Designing a minibinder against a transcriptional repressor

The target, a transcriptional repressor from an Actinomycetes bacterium, or possibly one domain of it: MNPTEVITQRLRAQGLRLTPQKRVVIGLLQNNTAHPTVDSLYENARQEVPSISRRTVYQTVNDLESMGEVTLLDLGTGSVRVDPNVEHPHHHMICSECGVVRDAVIDVSALTPSARDRRDFDVTDVEVNFRGVCRNCQDNGKTA

The starting binder, 71 residues long: QRSEREQQRNNQELLDGQIDRAEQALRKQKGREARRLKRELKRLARQVKRGKGPFRQLRRFKKRARKFLNQ

Predicted starting complex, target first:
Amino acid sequence: MNPTEVITQRLRAQGLRLTPQKRVVIGLLQNNTAHPTVDSLYENARQEVPSISRRTVYQTVNDLESMGEVTLLDLGTGSVRVDPNVEHPHHHMICSECGVVRDAVIDVSALTPSARDRRDFDVTDVEVNFRGVCRNCQDNGKTA
Amino acid sequence: QRSEREQQRNNQELLDGQIDRAEQALRKQKGREARRLKRELKRLARQVKRGKGPFRQLRRFKKRARKFLNQ
């Protein structure tokens, strides 16, 4: 995700205005590695600007995605995640118990379908999602 | 603490927003590639209307659409 100043300039070039409320949402996404849901982003934004509407947060996220500043990820956790780390290819680790999402840097160059399976298919992308249980859930779940 | 129904509603709002922005960006575009992109977007919009969540397909679609619009 580009710095806020660059995003501001890009918004102005598209005839869009950077309101104080949109600036709060952009700021919450800067360097954010937690892969927040849009609802969690809204709850955090309300703490800074109590009058912010859910629609404003959703509009801001969609504007950023349309500019290529964030990616929306369906990781099978129910709610979609916002990923501002768009500059580097990466994959994800997902906790099946709490839904926490972490970045995973993986060498996927050896992940190729067999030559037979590729014969009539042009493979253009690989996505890897590791599903498991995070350390916090392992520690808490041992009593169950 | 989000129920499955609330999660689907929230995802639907995001998907609707993406469809609307893509439709708006392509509205005045003409030609063979623009027509192809509009047909694909219409197909994706129908999936969203049926309660599907084609986020991955939309992401790939929007990447192609941005490339077309920036040429």
């Amino acid at each position: 995700m580009n710095p806020t100043e660059v995003i501001t300039q890009r918004l102005r070039a598209q005839g869009l205005r950077l309101t104080p409320q949109k600036r709060v949402v952009i700021g919450l996404l800067q360097n954010n590695t937690a892969h927040p849901t849009v609802d969690s982003l809204y709850e955090n934004a309300r703490q800074e600007v109590p009058s912010i509407s859910r629609r404003t947060v959703y509009q801001t996220v969609n504007d950023l995605e349309s500019m290529g500043e964030v990616t929306l990820l369906d990781l099978g956790t129910g709610s979609v995640r916002v990923d501002p780390n768009v500059e580097h290819p990466h994959h994800h680790m997902i906790c099946s118990e709490c839904g926490v999402v972490r970045d995973a840097v993986i060498d996927v160059s050896a992940l190729t379908p067999s030559a037979r399976d590729r014969r009539d298919f042009d493979v253009t992308d690989v996505e890897v999602n590791f599903r498991g249980v995070c350390r916090n859930c392992q520690d808490n779940g041992k009593t169950a | 603490q989000r129920s499955e129904r609330e999660q689907q509603r929230n995802n639907q709002e995001l998907l609707d927003g993406q469809i609307d922005r893509a439709e708006q960006a392509l509205r005045k575009q003409k030609g063979r590639e623009a027509r192809r992109l509009k047909r694909e977007l219409k197909r994706l919009a129908r999936q969203v209307k049926r309660g599907k969540g084609p986020f991955r397909q939309l992401r790939r679609f929007k990447k192609r659409a941005r490339k077309f619009l920036n040429q």

The site combines a nonpolar patch (target V38, Y58, L72 and V80) with acidic residues, including D39, D63, E65 and E127. The binder meets it mainly through its first and third helices. All structures here are computer models, and the binding outcomes are predictions drawn from them, not measurements. Each candidate is compared with the working design, the best so far, which is initially the starting binder.

1. How would you describe the impact of E13M on binding? Result: negligible, most likely. In the first helix, methionine lies against target Y58 just as glutamate does, suggesting that this contact needs no negative charge. Binder N11 loses its contacts with target V80 at no evident cost. The working design keeps E13.

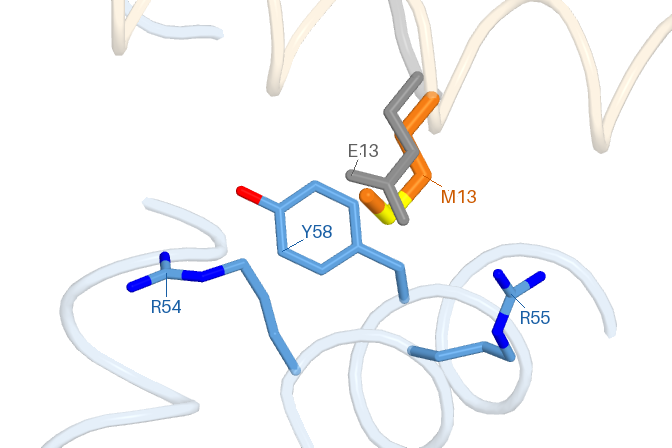
E13M beside target R54, R55 and Y58, with the old side chain gray, the new one orange and the target's residues blue. Each close-up shows one of several predicted models, with close polar atoms joined by dashes; the text follows the consensus of the predictions, so the two can differ.

2. Does Q47A weaken or strengthen the binder's association with the target? Result: it is predicted to do neither. This position in the second helix has no lasting contact with the target as glutamine or alanine. Elsewhere, binder R21 loses a hydrogen bond to the backbone of target Q59, apparently without consequence. Q47 stays.

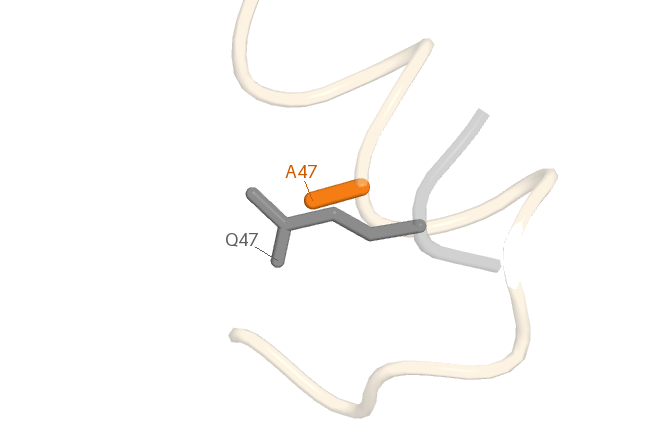
Q47A, with no target residue close enough to be drawn.

3. Is R2M+E13L+Q18N predicted to bind less well than the working design? Result: yes, far weaker binding is predicted. Originally, binder R2, in the opening loop, forms salt bridges with target D39 and E43, while binder E13 and Q18 rest on target Y58 and L72. The candidate cannot be placed on the target with confidence, and this comparison cannot divide the blame. All three replacements are dropped.

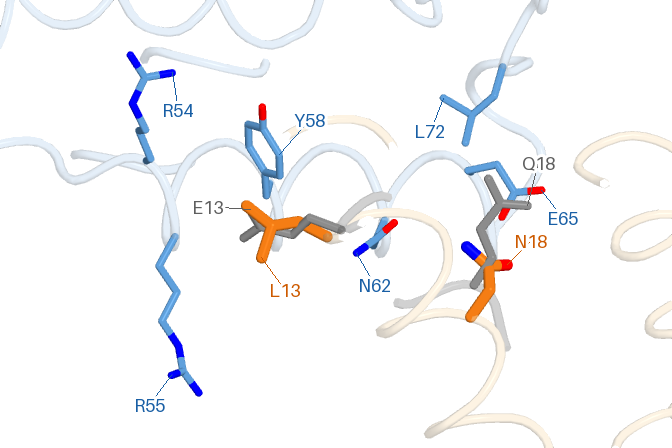
E13L and Q18N near target Y58, N62, E65 and L72.

4. What impact does K28G have on binding? Result: probably very little. Glycine removes a charge and allows more flexibility in a binder loop, but neither residue steadily touches the target. K28 is retained.

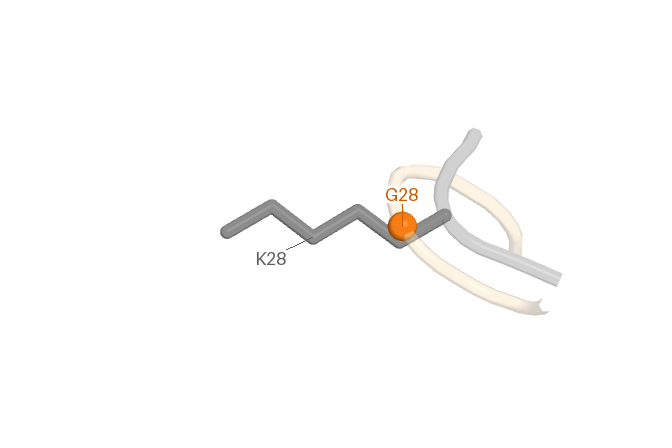
K28G, with no target residue within drawing range.

5. Does Q18N alone weaken or strengthen the association? Result: it weakens it greatly, by prediction. Glutamine in the first helix reaches target L72; with asparagine, no reliable binding arrangement emerges. The amide is the same but the side chain is one carbon shorter, so reach and nonpolar surface may matter here. This replacement could by itself account for candidate 3. Q18 remains.

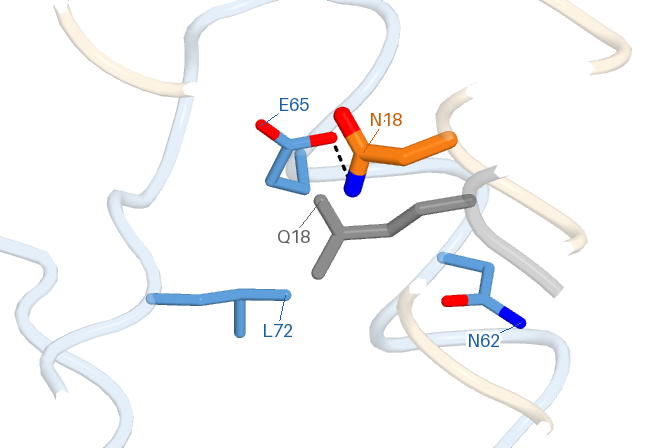
Q18N near target N62, E65 and L72.

6. Would F55L+R56Y+R60L be expected to bind less well than the working design? Result: no, better binding is expected. All three lie in the third helix. Leucine 55 keeps phenylalanine's contacts with target L72, D74 and V80 and adds L73. Tyrosine 56 trades arginine's salt bridge with target E127 for packing against it and a hydrogen bond to target D125. Position 60 has no steady contact either way.

Meanwhile, binder L14 shifts from target Y58 toward V61 and L72, binder R59 gains a hydrogen bond to the target L72 backbone, and binder R66 loses one to the target E65 backbone. The nonpolar surfaces may fit more closely, though no single replacement can be credited from this comparison. All three enter the working design.

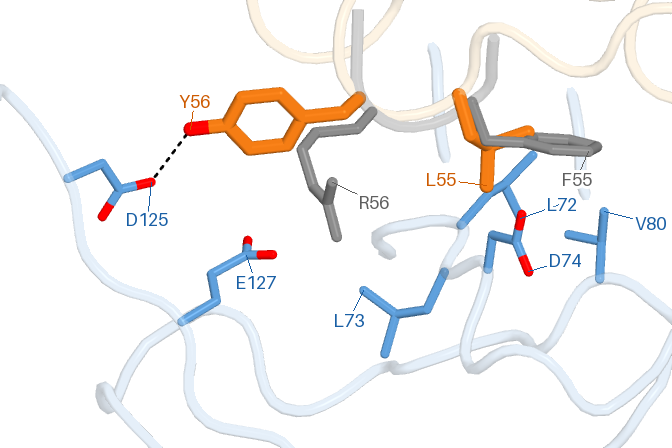
F55L and R56Y with target L72, L73, D74, V80, D125 and E127.

7. How would you describe the effect of K62R on binding? Result: positive, most likely. Arginine, in the third helix, preserves lysine's packing and salt bridge with target E65 and adds a hydrogen bond to the target S66 backbone. Its broad guanidinium group can serve several acceptors at once, which may explain the gain. Binder R66 also regains its hydrogen bond and touches target G68, although binder L55 and R59 give up their newest contacts. R62 is carried forward.

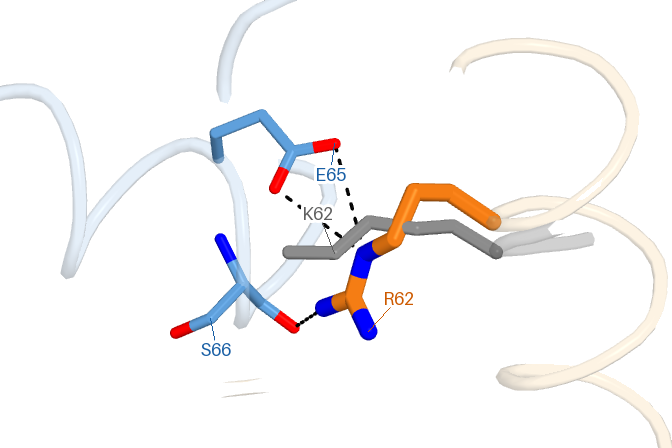
K62R beside target E65 and S66.

8. Does D20E loosen or tighten the association? Result: neither, according to the model. The replacement lengthens an acidic side chain in the first helix, but neither version settles against the target. D20 stays.

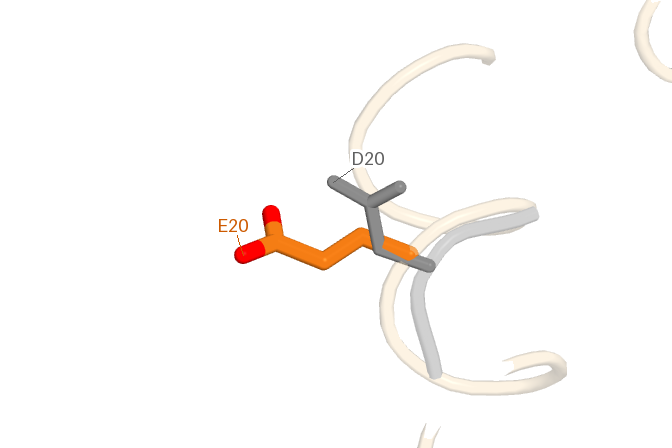
D20E, with no target residue near enough to appear.

9. Is Q18M predicted to give weaker binding than the working design? Result: no, far better binding is predicted. Both side chains now lie against target E65 and L72, so what changes is the chemistry. Methionine offers similar reach without a polar amide, which is plausibly costly to bury beside a leucine. Binder L55 recovers target L73, while binder L14 loses target V61 and L72, and binder R2 its salt bridge with target D39. M18 joins the working design.

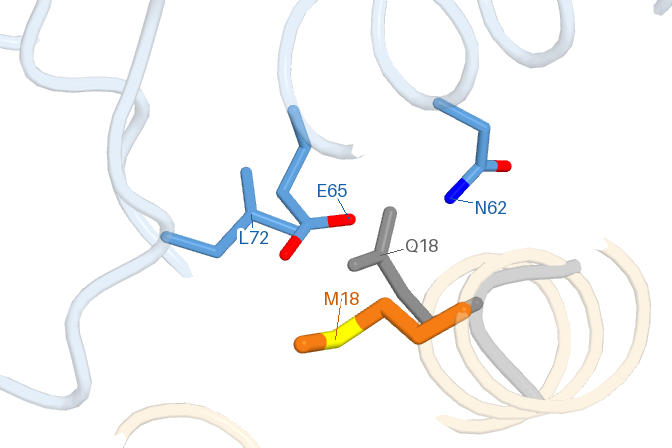
Q18M with target N62, E65 and L72.

10. How would you describe the impact of L55F on binding? Result: negative, most likely. The restored phenylalanine still meets target L72, D74 and V80 but misses L73, and binder R66 loses its hydrogen bond to the target E65 backbone. Leucine seems to fit here better than a rigid ring, which suggests that it contributes to the gain in candidate 6. L55 is kept.

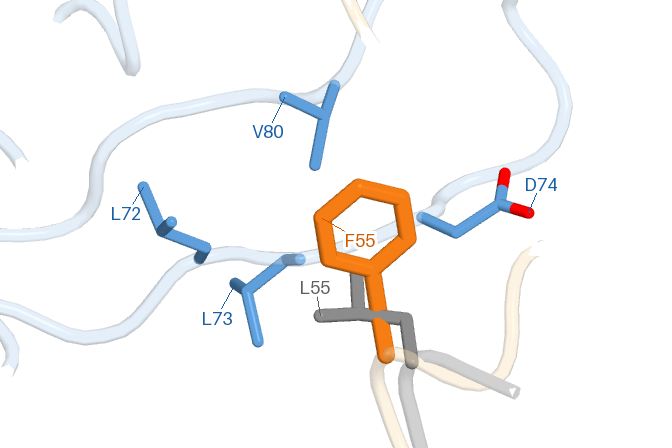
L55F against target L72, L73, D74 and V80.

11. Does E13D weaken or strengthen the association? Result: it is predicted to weaken it. Both acids touch target Y58, so the contacts do not explain the difference. Aspartate is shorter and less favorable in a helix than either glutamate or the tolerated methionine, which could be the reason. E13 remains.

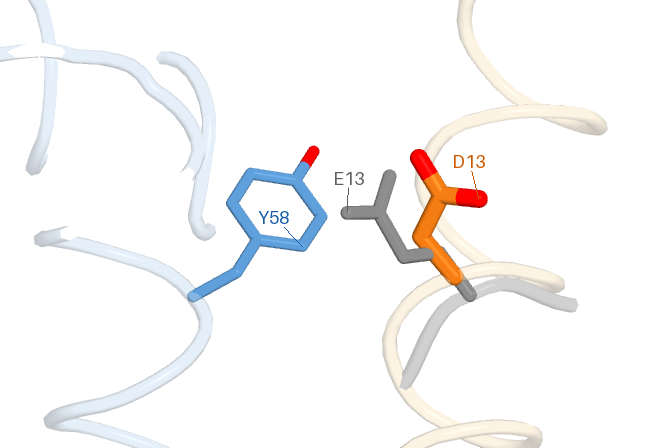
E13D beside target Y58.

12. Would Y56R be expected to bind less well than the working design? Result: no, comparable binding is expected. Tyrosine hydrogen-bonds to target D125 and leans on E127, whereas arginine only grazes target D74 and E127. The tyrosine's contacts therefore appear dispensable in this setting. With nothing gained, Y56 stays.

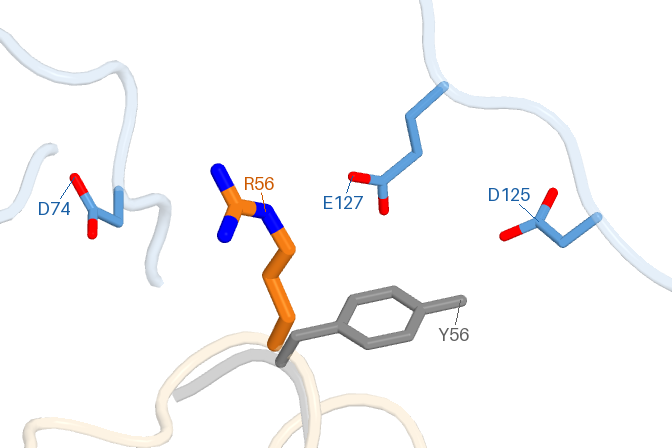
Y56R near target D74, D125 and E127.

13. What impact does N11Q have on binding? Result: most likely an unfavorable one. From the first helix, asparagine hydrogen-bonds to the backbone of target G78 and V80 and nestles against S79 and V80. Glutamine retains only the packing against V80. Hydrogen bonds demand precise geometry, and the extra carbon probably carries the amide out of position. N11 is retained.

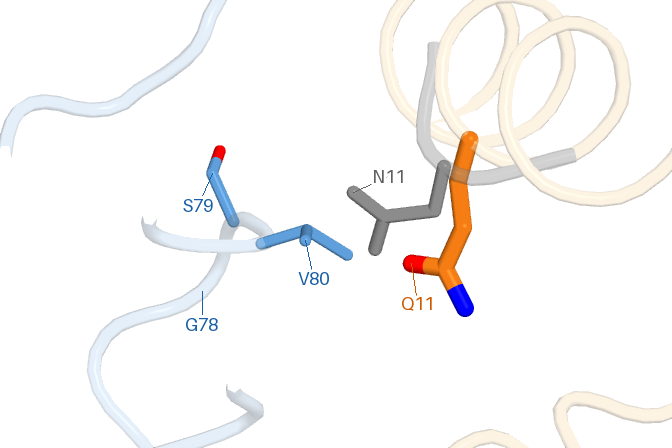
N11Q beside target G78, S79 and V80.

14. Does N10D weaken or strengthen the association? Result: it strengthens it, in the prediction. Asparagine in the first helix hydrogen-bonds to target D39, R54 and Y58. Aspartate gives up the bond to D39, keeps its bond and packing with Y58, touches V38 and forms a salt bridge with R54. Charge pairing with almost no change of shape is a plausible source of the gain.

Binder R2 also recovers its salt bridge with target D39, though it approaches the like charge of target R54, and binder Q7 leaves target G78. D10 becomes part of the working design.

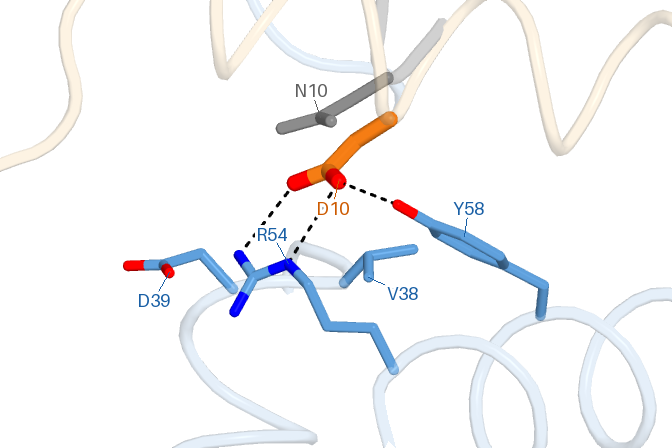
N10D among target V38, D39, R54 and Y58.

15. Is L14F predicted to bind less well than the working design? Result: yes, much weaker binding is predicted. Leucine in the first helix sits among target V38, Y58, V61 and V80, with its backbone hydrogen-bonded to target N62. Phenylalanine leaves the model unsure where the binder sits. The ring may be too bulky for this closely surrounded position. L14 stays.

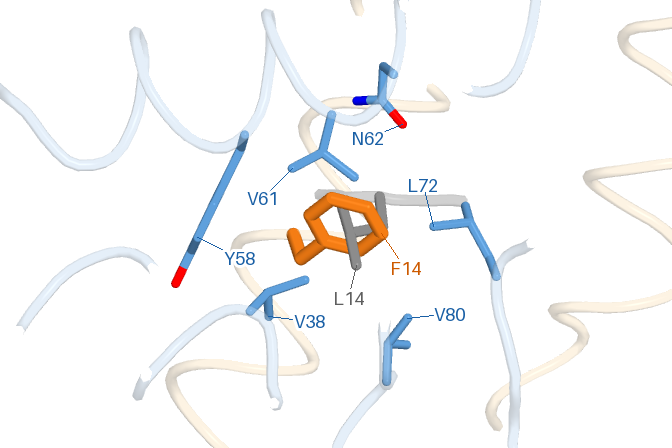
L14F among target V38, Y58, V61, N62, L72 and V80.

16. How would you describe the effect of M18F on binding? Result: negligible, most likely. Phenylalanine keeps methionine's contact with target E65 but loses L72, so that particular contact is apparently not essential. Taken with the glutamine and asparagine results, this suggests that a sizable nonpolar side chain matters more than its exact shape. M18 is kept.

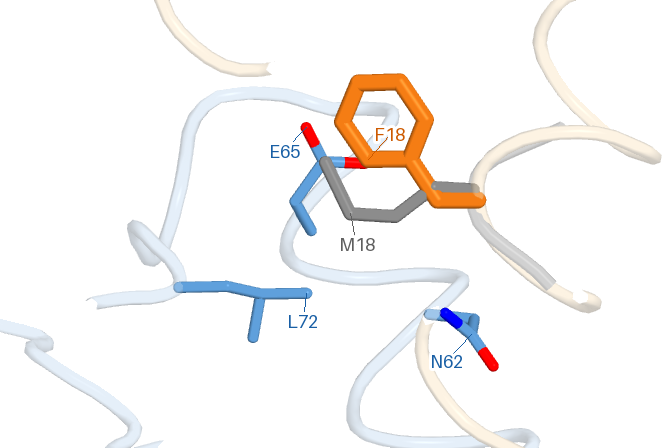
M18F near target N62, E65 and L72.

17. Does L14F+G17H+R59M weaken or strengthen the association? Result: it is predicted to weaken it greatly. Phenylalanine 14 adds target L72 to leucine's packing partners but loses the backbone hydrogen bond to target N62. Histidine 17 presses on target Y58, Q59 and N62, where glycine only brushes N62. In the third helix, methionine 59 meets target E65 and L72, giving up arginine's packing on target T71 and L73 and its salt bridge with E127.

Binder E13 and R62 gain hydrogen bonds, but binder D10 loses target V38 and Y58, hinting that the added bulk displaces the first helix. L14F is already damaging alone, so the other two replacements cannot be judged separately. None is adopted.

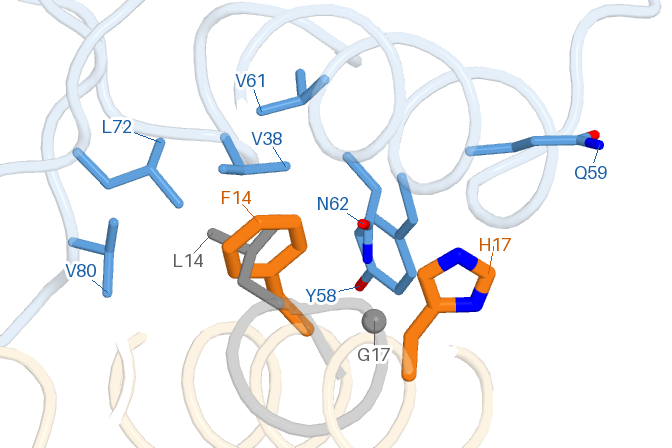
L14F and G17H with target V38, Y58, Q59, V61, N62, L72 and V80.

18. Would R66K be expected to give weaker binding than the working design? Result: no, similar binding is expected. Arginine, late in the third helix, hydrogen-bonds to the target E65 backbone, while lysine finds no steady partner. This peripheral bond seems to contribute little. R66 remains.

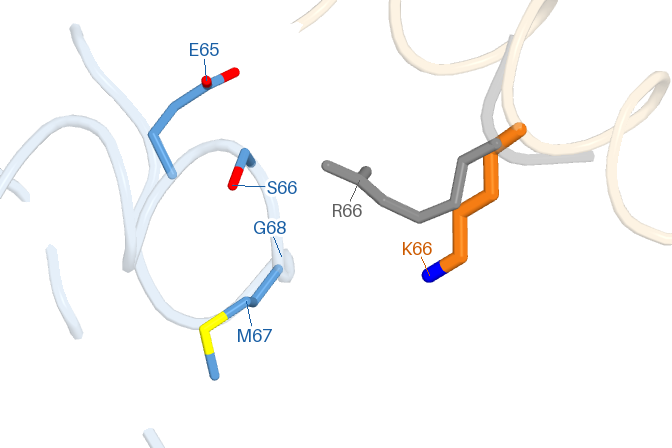
R66K near target E65, S66, M67 and G68.

19. How would you describe the impact of G17Y on binding? Result: strongly negative, most likely. Glycine scarcely meets target N62, whereas tyrosine lies against target R55, Y58, Q59 and N62. Binder E13 and R62 again gain hydrogen bonds, but binder D10 loses its packing on target V38 and Y58, and binder L14 loses V38. As with histidine in candidate 17, a ring here may wedge the first helix away from the nonpolar patch. G17 stays.

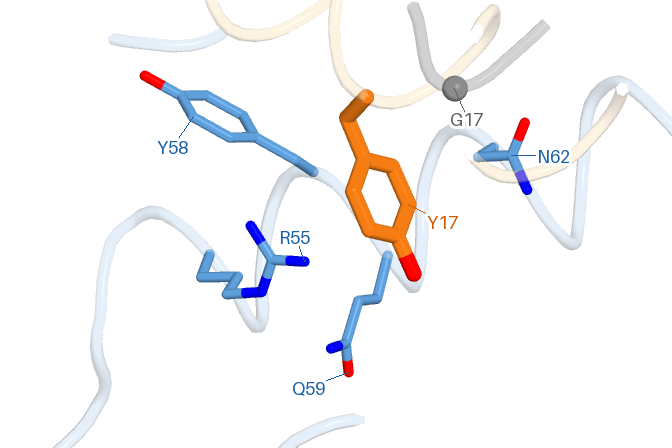
G17Y against target R55, Y58, Q59 and N62.

The best design overall is candidate 14, which carries N10D+Q18M+F55L+R56Y+R60L+K62R. It is predicted to bind far better than the starting binder, with a confidently modelled interface.

Its sequence: QRSEREQQRDNQELLDGMIDRAEQALRKQKGREARRLKRELKRLARQVKRGKGPLYQLRLFRKRARKFLNQ

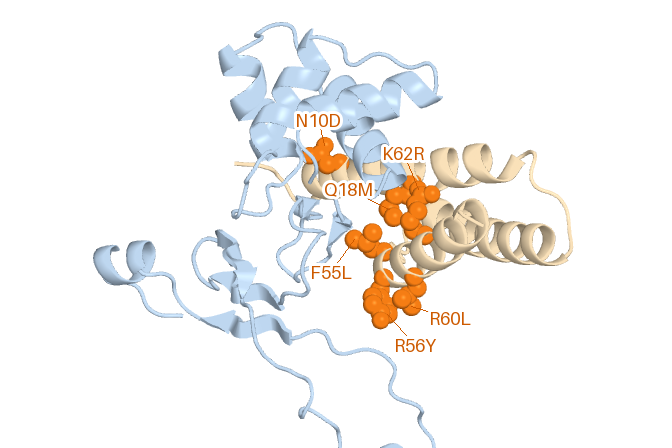
The final complex, with the target pale blue, the binder pale orange and the side chains that differ from the start as orange spheres.

What does this target want from a binder? The predictions favor well-fitted nonpolar side chains at the center: leucine at binder position 14 against target V38, Y58, V61 and V80, leucine at 55 against target L72 through D74 and V80, and methionine or phenylalanine at 18 beside target E65. Around them, they favor aspartate at 10 for target R54, asparagine at 11 for the backbone of target G78 and V80, and arginine at 62 for target E65 and S66. Binder R21 and R59 form modelled salt bridges with target D63 and E127, though neither is tested alone.

The predictions disfavor phenylalanine at 14 or 55, a bulky ring in place of glycine at 17, shortening to aspartate at 13 or asparagine at 18, and lengthening to glutamine at 11. Positions 20, 28, 47, 56 and 66 tolerate the single replacements tried. In these models, a side chain's fit counts for more than how many target residues it touches.